The target is a DUF306 domain-containing protein from Micrococcales.

Target sequence: MVTRGRPDPRPGVRAPWQDRRMDEVVGGTWRFTEVAGVPVGEGPERAHPALTFSGDGQVYGTGGVNRLRGTWSFDRGTGTLSFGPVAATKMAGTPEHTARERAVLDLLTHPVRAARDGDALVLTDGEGRVSRLLPAPAEDSV

Starting minibinder sequence: SEEELEELERLLDEALAIALDSLLTGKPPKEYLSEGGPDFAVSIDGRRFEIYFQTKSGRWVRINYDAD

Backbone model:
């Protein structure tokens, strides 16, 4: 059934759907639509979890309550996105927002499989739970 | 205002970058100083960092954060 290793793009050879994985992720802000199997519902923009992956190997953003910053690396051989230590502020949020932020922070404590599904960035943890992110729009457009 | 909230987020992100560098190097965080005084200061009291920064409006804000 599966014809090729989907999560492991080789240097110099890129499948169309794999070629856009992390190179296309760098620099933009990615908003979660789902965290570890739980959809992100409507709510204030400032409570919406989002991450920016910078080309210098740092990731930063919010889990919905606190600002956070850590490191990231991507293994093209395995399709694995890994995270280093994470620093975060300690502000209080609602129980719902706090629980969702904890799920985001837990996601950042273990390696995940990273793949693209259309415009989405899809992260799958070791227990098979899926997180989904979409690119945030650029600054206001007419 | 939205501008003040955006400035706060930028300042928190800068403070977190200082904290992250401290975590990665195992050294105390460097103070941020500019001519005429700092825009913010970072201090350590053990298992947490206290960050003091100044918004564009001149107010000082203190944020505690936890770094492992």
């Amino acid at each position: 059934m599966v014809t090729r290793g989907r999560p492991d793009p080789r240097p110099g050879v890129r499948a169309p759907w794999q070629d856009r994985r992390m190179d296309e992720v760098v620099g933009g802000t990615w908003r979660f639509t789902e965290v570890a199997g739980v959809p992100v519902g409507e709510g204030p923009e400032r409570a919406h979890p989002a991450l920016t992956f910078s080309g210098d190997g740092q990731v930063y953003g919010t889990g919905g309550v606190n600002r956070l910053r850590g490191t990231w690396s991507f293994d093209r051989g395995t399709g694995t996105l890994s995270f280093g230590p994470v620093a975060a502020t300690k502000m209080a949020g609602t129980p719902e927002h706090t629980a969702r932020e904890r799920a985001v922070l837990d996601l950042l404590t273990h390696p995940v499989r990273a793949a693209r599904d259309g415009d989405a960035l899809v992260l799958t943890d070791g227990e098979g739970r899926v997180s989904r992110l979409l690119p945030a729009p650029a600054e206001d457009s007419v | 205002s939205e501008e003040e909230l955006e400035e706060l987020e930028r300042l928190l992100d800068e403070a977190l970058a200082i904290a992250l560098d401290s975590l990665l190097t195992g050294k105390p965080p460097k103070e941020y100083l500019s001519e005429g005084g700092p825009d913010f200061a970072v201090s350590i009291d053990g298992r947490r960092f206290e960050i003091y920064f100044q918004t564009k409006s001149g107010r000082w804000v203190r944020i505690n954060y936890d770094a492992d």

All structures and binding outcomes here are computational predictions, and none has been measured.

## Design 1: L16E + L23K

L16E + L23K is a predicted loss for binding, so the starting sequence remains the current lead. In the lead's first helix, L16 lies against target R67, L68, R69, A87, A88 and T89, while binder L23 rests on target P85. The variant cannot be placed reliably, so its contacts are unknown. Burying a charge where a leucine sat is probably costly, but either edit could be responsible.

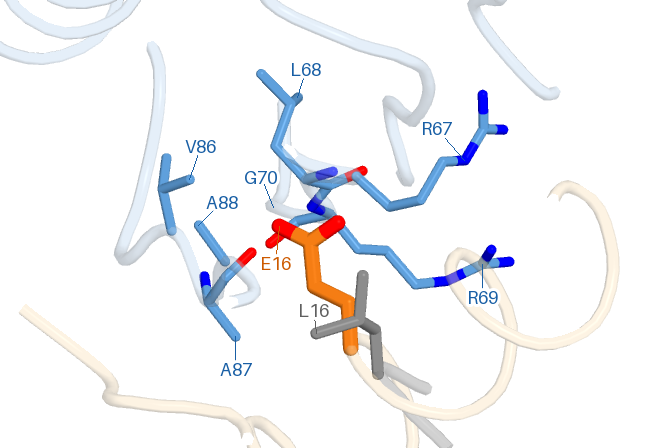
L16E overlaid on the earlier pose near target R67, L68, R69 and A87, with the old side chain gray, the new one orange and target residues blue. Throughout, dashed lines are the polar contacts of just the one model drawn; the discussion ignores those that don't recur across predictions.

## Design 2: L12I + L23Y

In the L12I + L23Y variant, the modelled interaction with the target is strengthened, and both edits enter the current lead. On the binder helix, L12 touches target R67 and T89, whereas isoleucine keeps only R67. Binder Y23 takes over the contact with target P85. As the pose shifts, binder L20 also reaches P85 and binder L24 loses its packing against target T71. Aromatic rings often sit well against proline, which may explain the gain, though neither edit is tested alone.

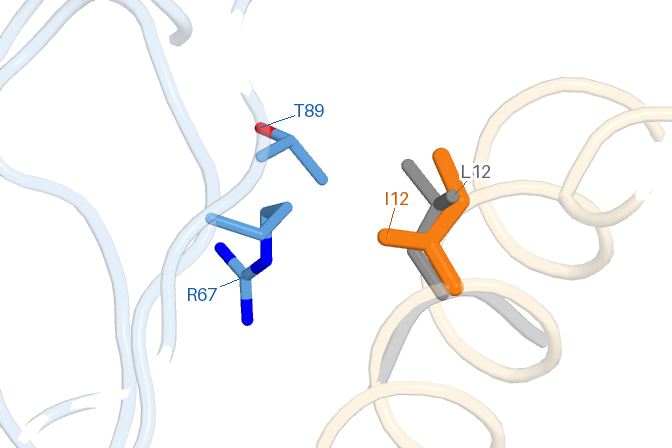
Binder edit L12I beside target R67 and T89.

## Design 3: I12Q

With I12Q included, the binder is expected to outbind the current lead, so the edit is kept. Glutamine holds the contact with target R67 and recovers target T89. Elsewhere, binder L16 gains target R69, and binder L20 gives up target P85. A longer, flexible side chain with a polar tip may suit an arginine and a threonine better than branched isoleucine does.

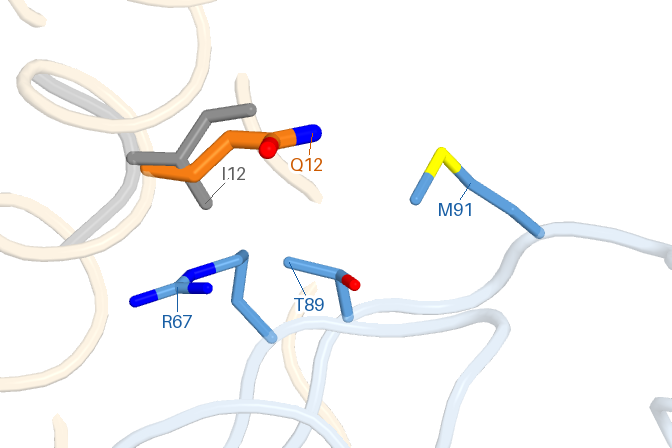
Binder edit I12Q with target R67, T89 and M91.

## Design 4: L5W + D13T

I'd call L5W + D13T a predicted loser for binding the target, and neither edit is carried forward. At helix position 5, tryptophan leans on target R46 just as leucine does. Binder D13, however, forms a salt bridge with target R67, while threonine only grazes R67 and R69. Binder L16 also loses its contact with target R69. The missing charge pair is a plausible cause, although the bulky tryptophan may contribute.

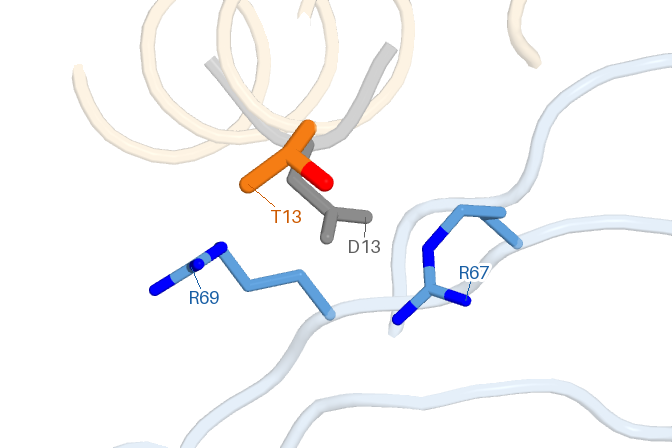
Binder edit D13T near target R67 and R69.

## Design 5: Y65V

With Y65V, the binder's computed hold on the target tightens greatly, and this variant becomes the current lead. Position 65 lies in the binder's third strand. Tyrosine makes no steady target contact there, but valine settles against target A87.

The pose moves as well. Binder Y52 loses its backbone hydrogen bond to target A88 and its contact with target K90, while binder N64 now lies against K90 and forms a backbone hydrogen bond with it. On the helix, binder L20 regains target P85 and binder A17 eases away from target R69. Valine is small and favors strands, so it probably lets this strand fit more closely along the target's backbone.

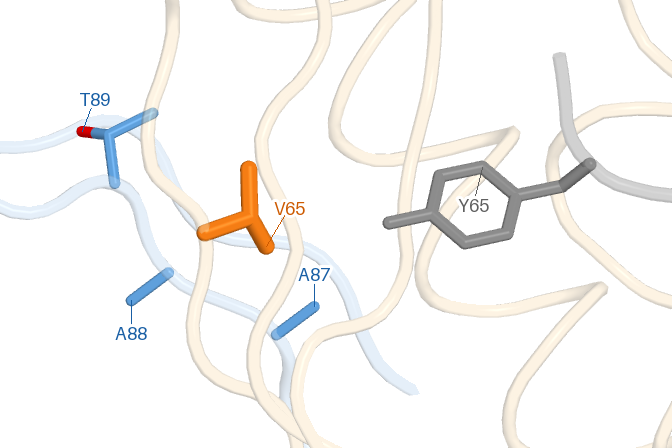
Y65V near target A87, A88 and T89, with the old binder overlaid on the new pose.

## Design 6: L16W

The binder is altered by L16W. Its predicted grip loosens sharply, and the current lead keeps leucine. That leucine fits between two stretches of target strand, R67 to R69 and A87 to T89, and with tryptophan no dependable pose emerges. Hydrophobicity alone does not seem sufficient here, probably because the large ring overfills the space.

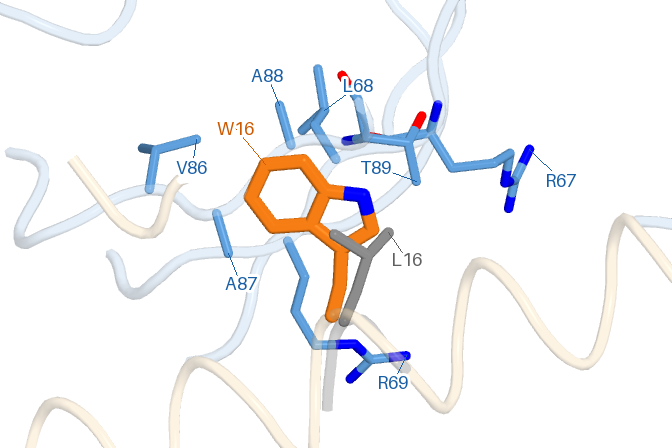
L16W overlaid on the earlier pose, among target R67 to R69 and V86 to T89.

## Design 7: D66E + D68I

D66E + D68I is binding-neutral in the prediction, and the current lead stands. At position 66 of the binder's third strand, either acid makes a salt bridge with target K90 and a backbone hydrogen bond with target A88. At the binder's end, position 68 keeps its backbone bond to target V86, and isoleucine adds a contact with target L105. Binder L20 trades target G70 for A87, which binder A67 lets go. Backbone bonds can survive a change of side chain, which may explain the tolerance.

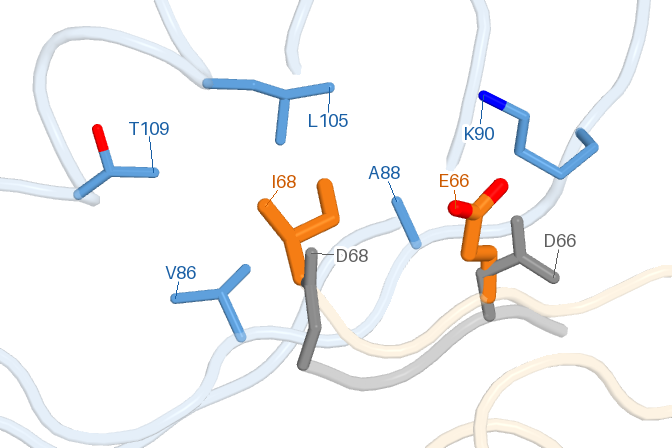
Binder edits D66E + D68I with target V86, A88, K90, L105 and T109.

## Design 8: V65F

In the V65F variant, the predicted interaction is greatly weakened, so valine stays. Valine contacts target A87, but phenylalanine finds no steady partner and the pose shifts. Binder A17 regains target R69, while the backbone hydrogen bonds from binder N64 to target K90 and from binder D66 to target A88 disappear. Phenylalanine and tyrosine both fare much worse than valine here, suggesting that an aromatic ring hinders the pairing of the backbones.

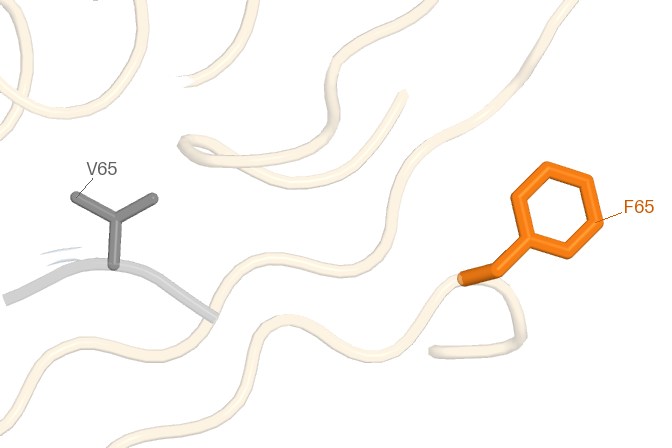
Binder edit V65F, with the old binder overlaid on the new pose and no target residue near enough to draw.

## Design 9: A17K + A67I

With A17K + A67I included, the binder is predicted to outbind the current lead, and both edits are adopted. On the binder helix, A17 scarcely reaches target R69, whereas lysine extends along R69 and touches target V142. Lysine and arginine are both positive, so any benefit presumably comes from the long side chain's packing. On the binder strand, isoleucine keeps alanine's contact with target A87 while offering more nonpolar surface and a stronger preference for strands. The two contributions cannot be separated.

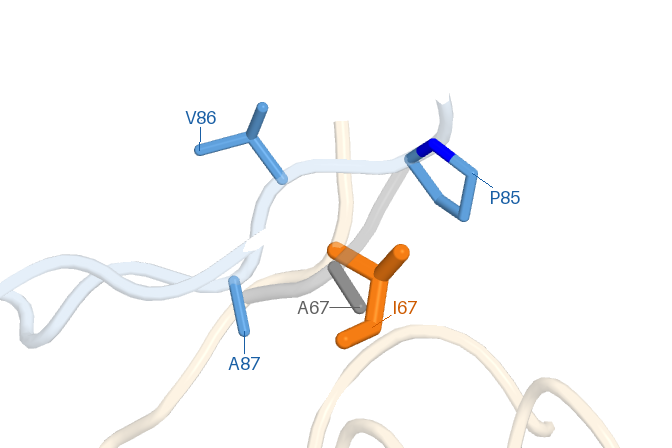
Binder edit A67I beside target P85, V86 and A87.

## Design 10: E6Q

I'd call E6Q neutral for predicted binding, and it is not kept. Glutamate and glutamine at this helix position both merely brush target R46. With no salt bridge to lose, removing the charge appears to cost little.

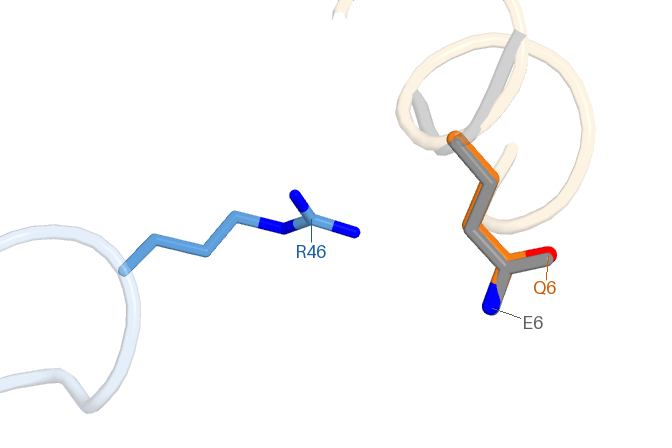
Binder edit E6Q near target R46.

## Design 11: D13E + L24V

With D13E + L24V, the modelled hold on the target is essentially unchanged, and the current lead stays. Binder D13 pairs with target R67, and the longer glutamate bridges both R67 and R69. Further along the helix, valine drops leucine's faint contacts with target T71 and P85. Binder L20 gains target A87, but target R46 loses its salt bridges to binder E2 and E9 and its contact with binder L5. These gains and losses may cancel.

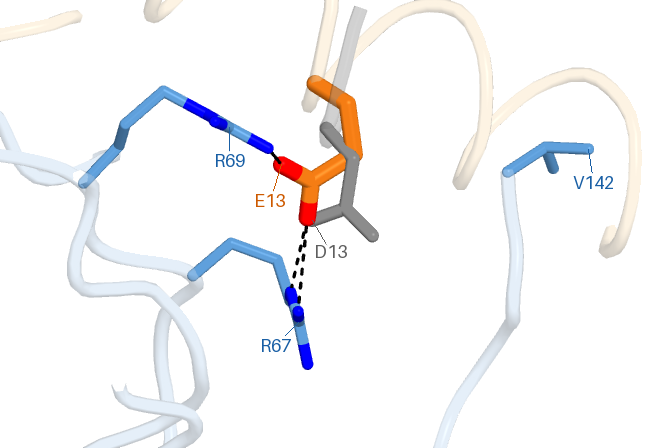
Binder edit D13E with target R67, R69 and V142.

## Design 12: L24V

The binder is altered by L24V alone. Its predicted grip stays about as it was, and the edit is set aside. The shorter side chain again loses the light touch on target T71 and P85. Binder L20 moves from target G70 to A87, and binder E2 loses its salt bridge with target R46. Position 24 therefore looks peripheral, and comparison with the previous design suggests that D13E is also roughly neutral.

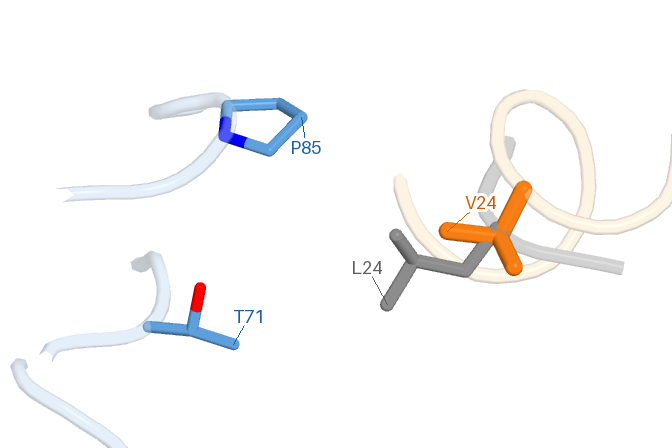
Binder edit L24V near target T71 and P85.

## Design 13: Q12E

Q12E is computed to be binding-neutral, so the current lead retains glutamine. Both side chains lie against target R67 and T89, and the added charge produces no salt bridge despite the nearby arginine. Their shared length and shape seem to matter more than charge at this helix position.

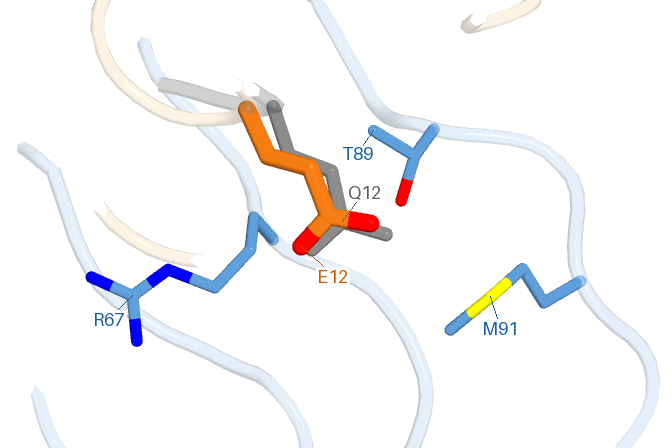
Binder edit Q12E with target R67, T89 and M91.

## Design 14: L20M + I67V

In the L20M + I67V variant, the predicted interaction is preserved, and the current lead is unchanged. Binder L20 covers target R69, G70 and P85, whereas methionine lies along target P85, V86 and A87. On the binder strand, valine touches target A87 as isoleucine does. Both edits keep nonpolar side chains on a largely nonpolar patch, probably exchanging one adequate fit for another.

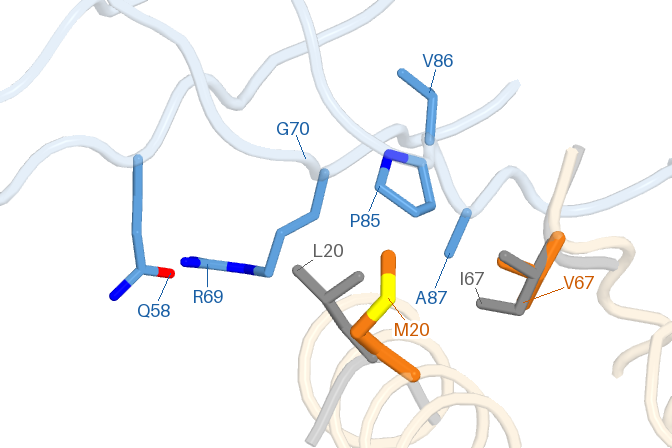
Binder edits L20M + I67V with target Q58, R69, G70 and P85 to A87.

## Design 15: D13W + L16K

With D13W + L16K included, the binder is expected to fall far short of the current lead, and both edits are dropped. They remove the acid that pairs with target R67 and the leucine seated between the target strands. No trustworthy pose is available to show new contacts. Lysine would bring a positive charge close to target R67 and R69, and tryptophan cannot replace a salt bridge, so both edits may do harm.

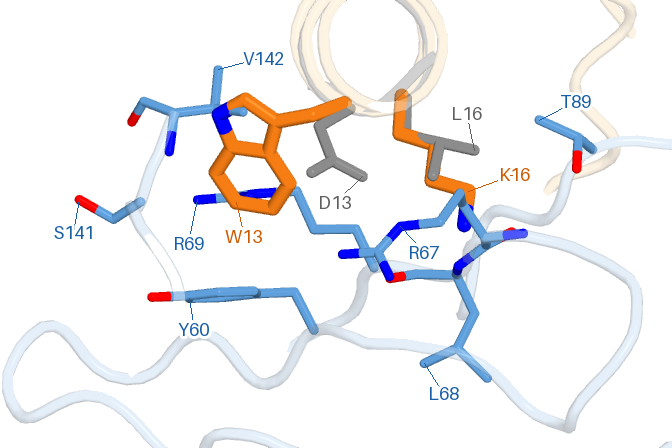
D13W + L16K overlaid on the earlier pose, near target residues including R67, L68, R69 and T89.

## Design 16: E2Y + V65L

I'd call E2Y + V65L neutral for modelled binding, and neither edit is taken up. Near the start of the helix, tyrosine loses glutamate's salt bridge with target R46 and finds no steady contact. In the current lead, binder V65 only skims target A87, A88 and T89, and leucine similarly skims A88, T89 and K90. Binder L20, L24 and I67 gain contacts with target Q58, T71 and P85, respectively, which may offset the lost bridge. Position 65 appears to accept a somewhat larger aliphatic side chain.

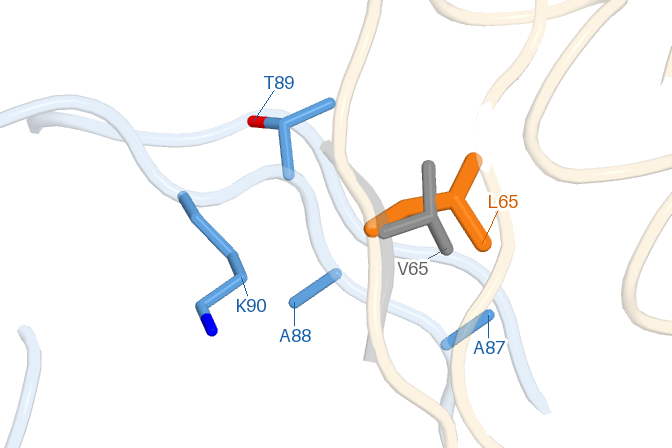
Binder edit V65L beside target A87, A88, T89 and K90.

## The final design and what the target favors

The best overall is design 9, which carries L12Q + A17K + L23Y + Y65V + A67I relative to the start. It is predicted to bind far better than the starting sequence, and its interface is modelled with confidence.

Final sequence: SEEELEELERLQDEALKIALDSYLTGKPPKEYLSEGGPDFAVSIDGRRFEIYFQTKSGRWVRINVDID

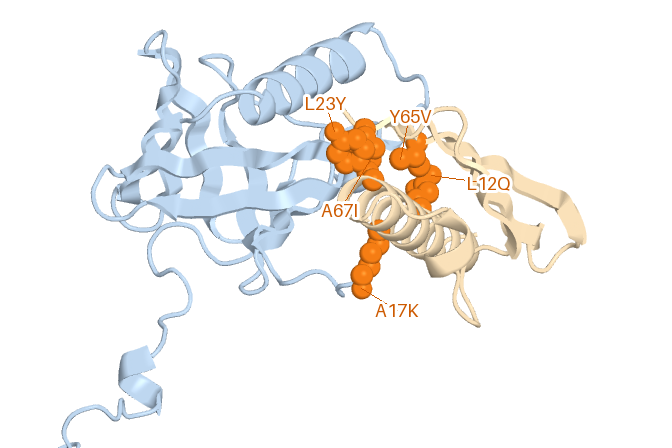
The whole final complex, with the target pale blue, the binder pale orange and side chains that differ from the start as orange spheres.

The predictions favor a binder that lays a helix across the target's strands and pairs a strand along their edge. On the helix, they favor leucine at position 16, between target R67 to R69 and A87 to T89. Tryptophan there is very costly, and both designs with a charge there fare worse, though each carries a second edit. Binder position 13 appears to want an acid for target R67, and position 12 glutamine or glutamate. Binder E2, L5 and E9 meet target R46, but some variants lose those contacts at no net cost.

Further along the binder helix, leucine or methionine suits position 20. Binder K17 against target R69 and V142, and binder Y23 against target P85, each belong to a favorable pair of edits. Binder positions 6 and 24 tolerate the conservative edits tried.

Along the strand, the predictions favor backbone hydrogen bonds from binder N64, D66 and D68 to target K90, A88 and V86, respectively. Either acid at binder position 66 pairs with target K90, and isoleucine or valine at binder position 67 covers target A87. Binder position 65 is best kept aliphatic, as valine or leucine, avoiding the aromatic rings that appear to disturb this pairing.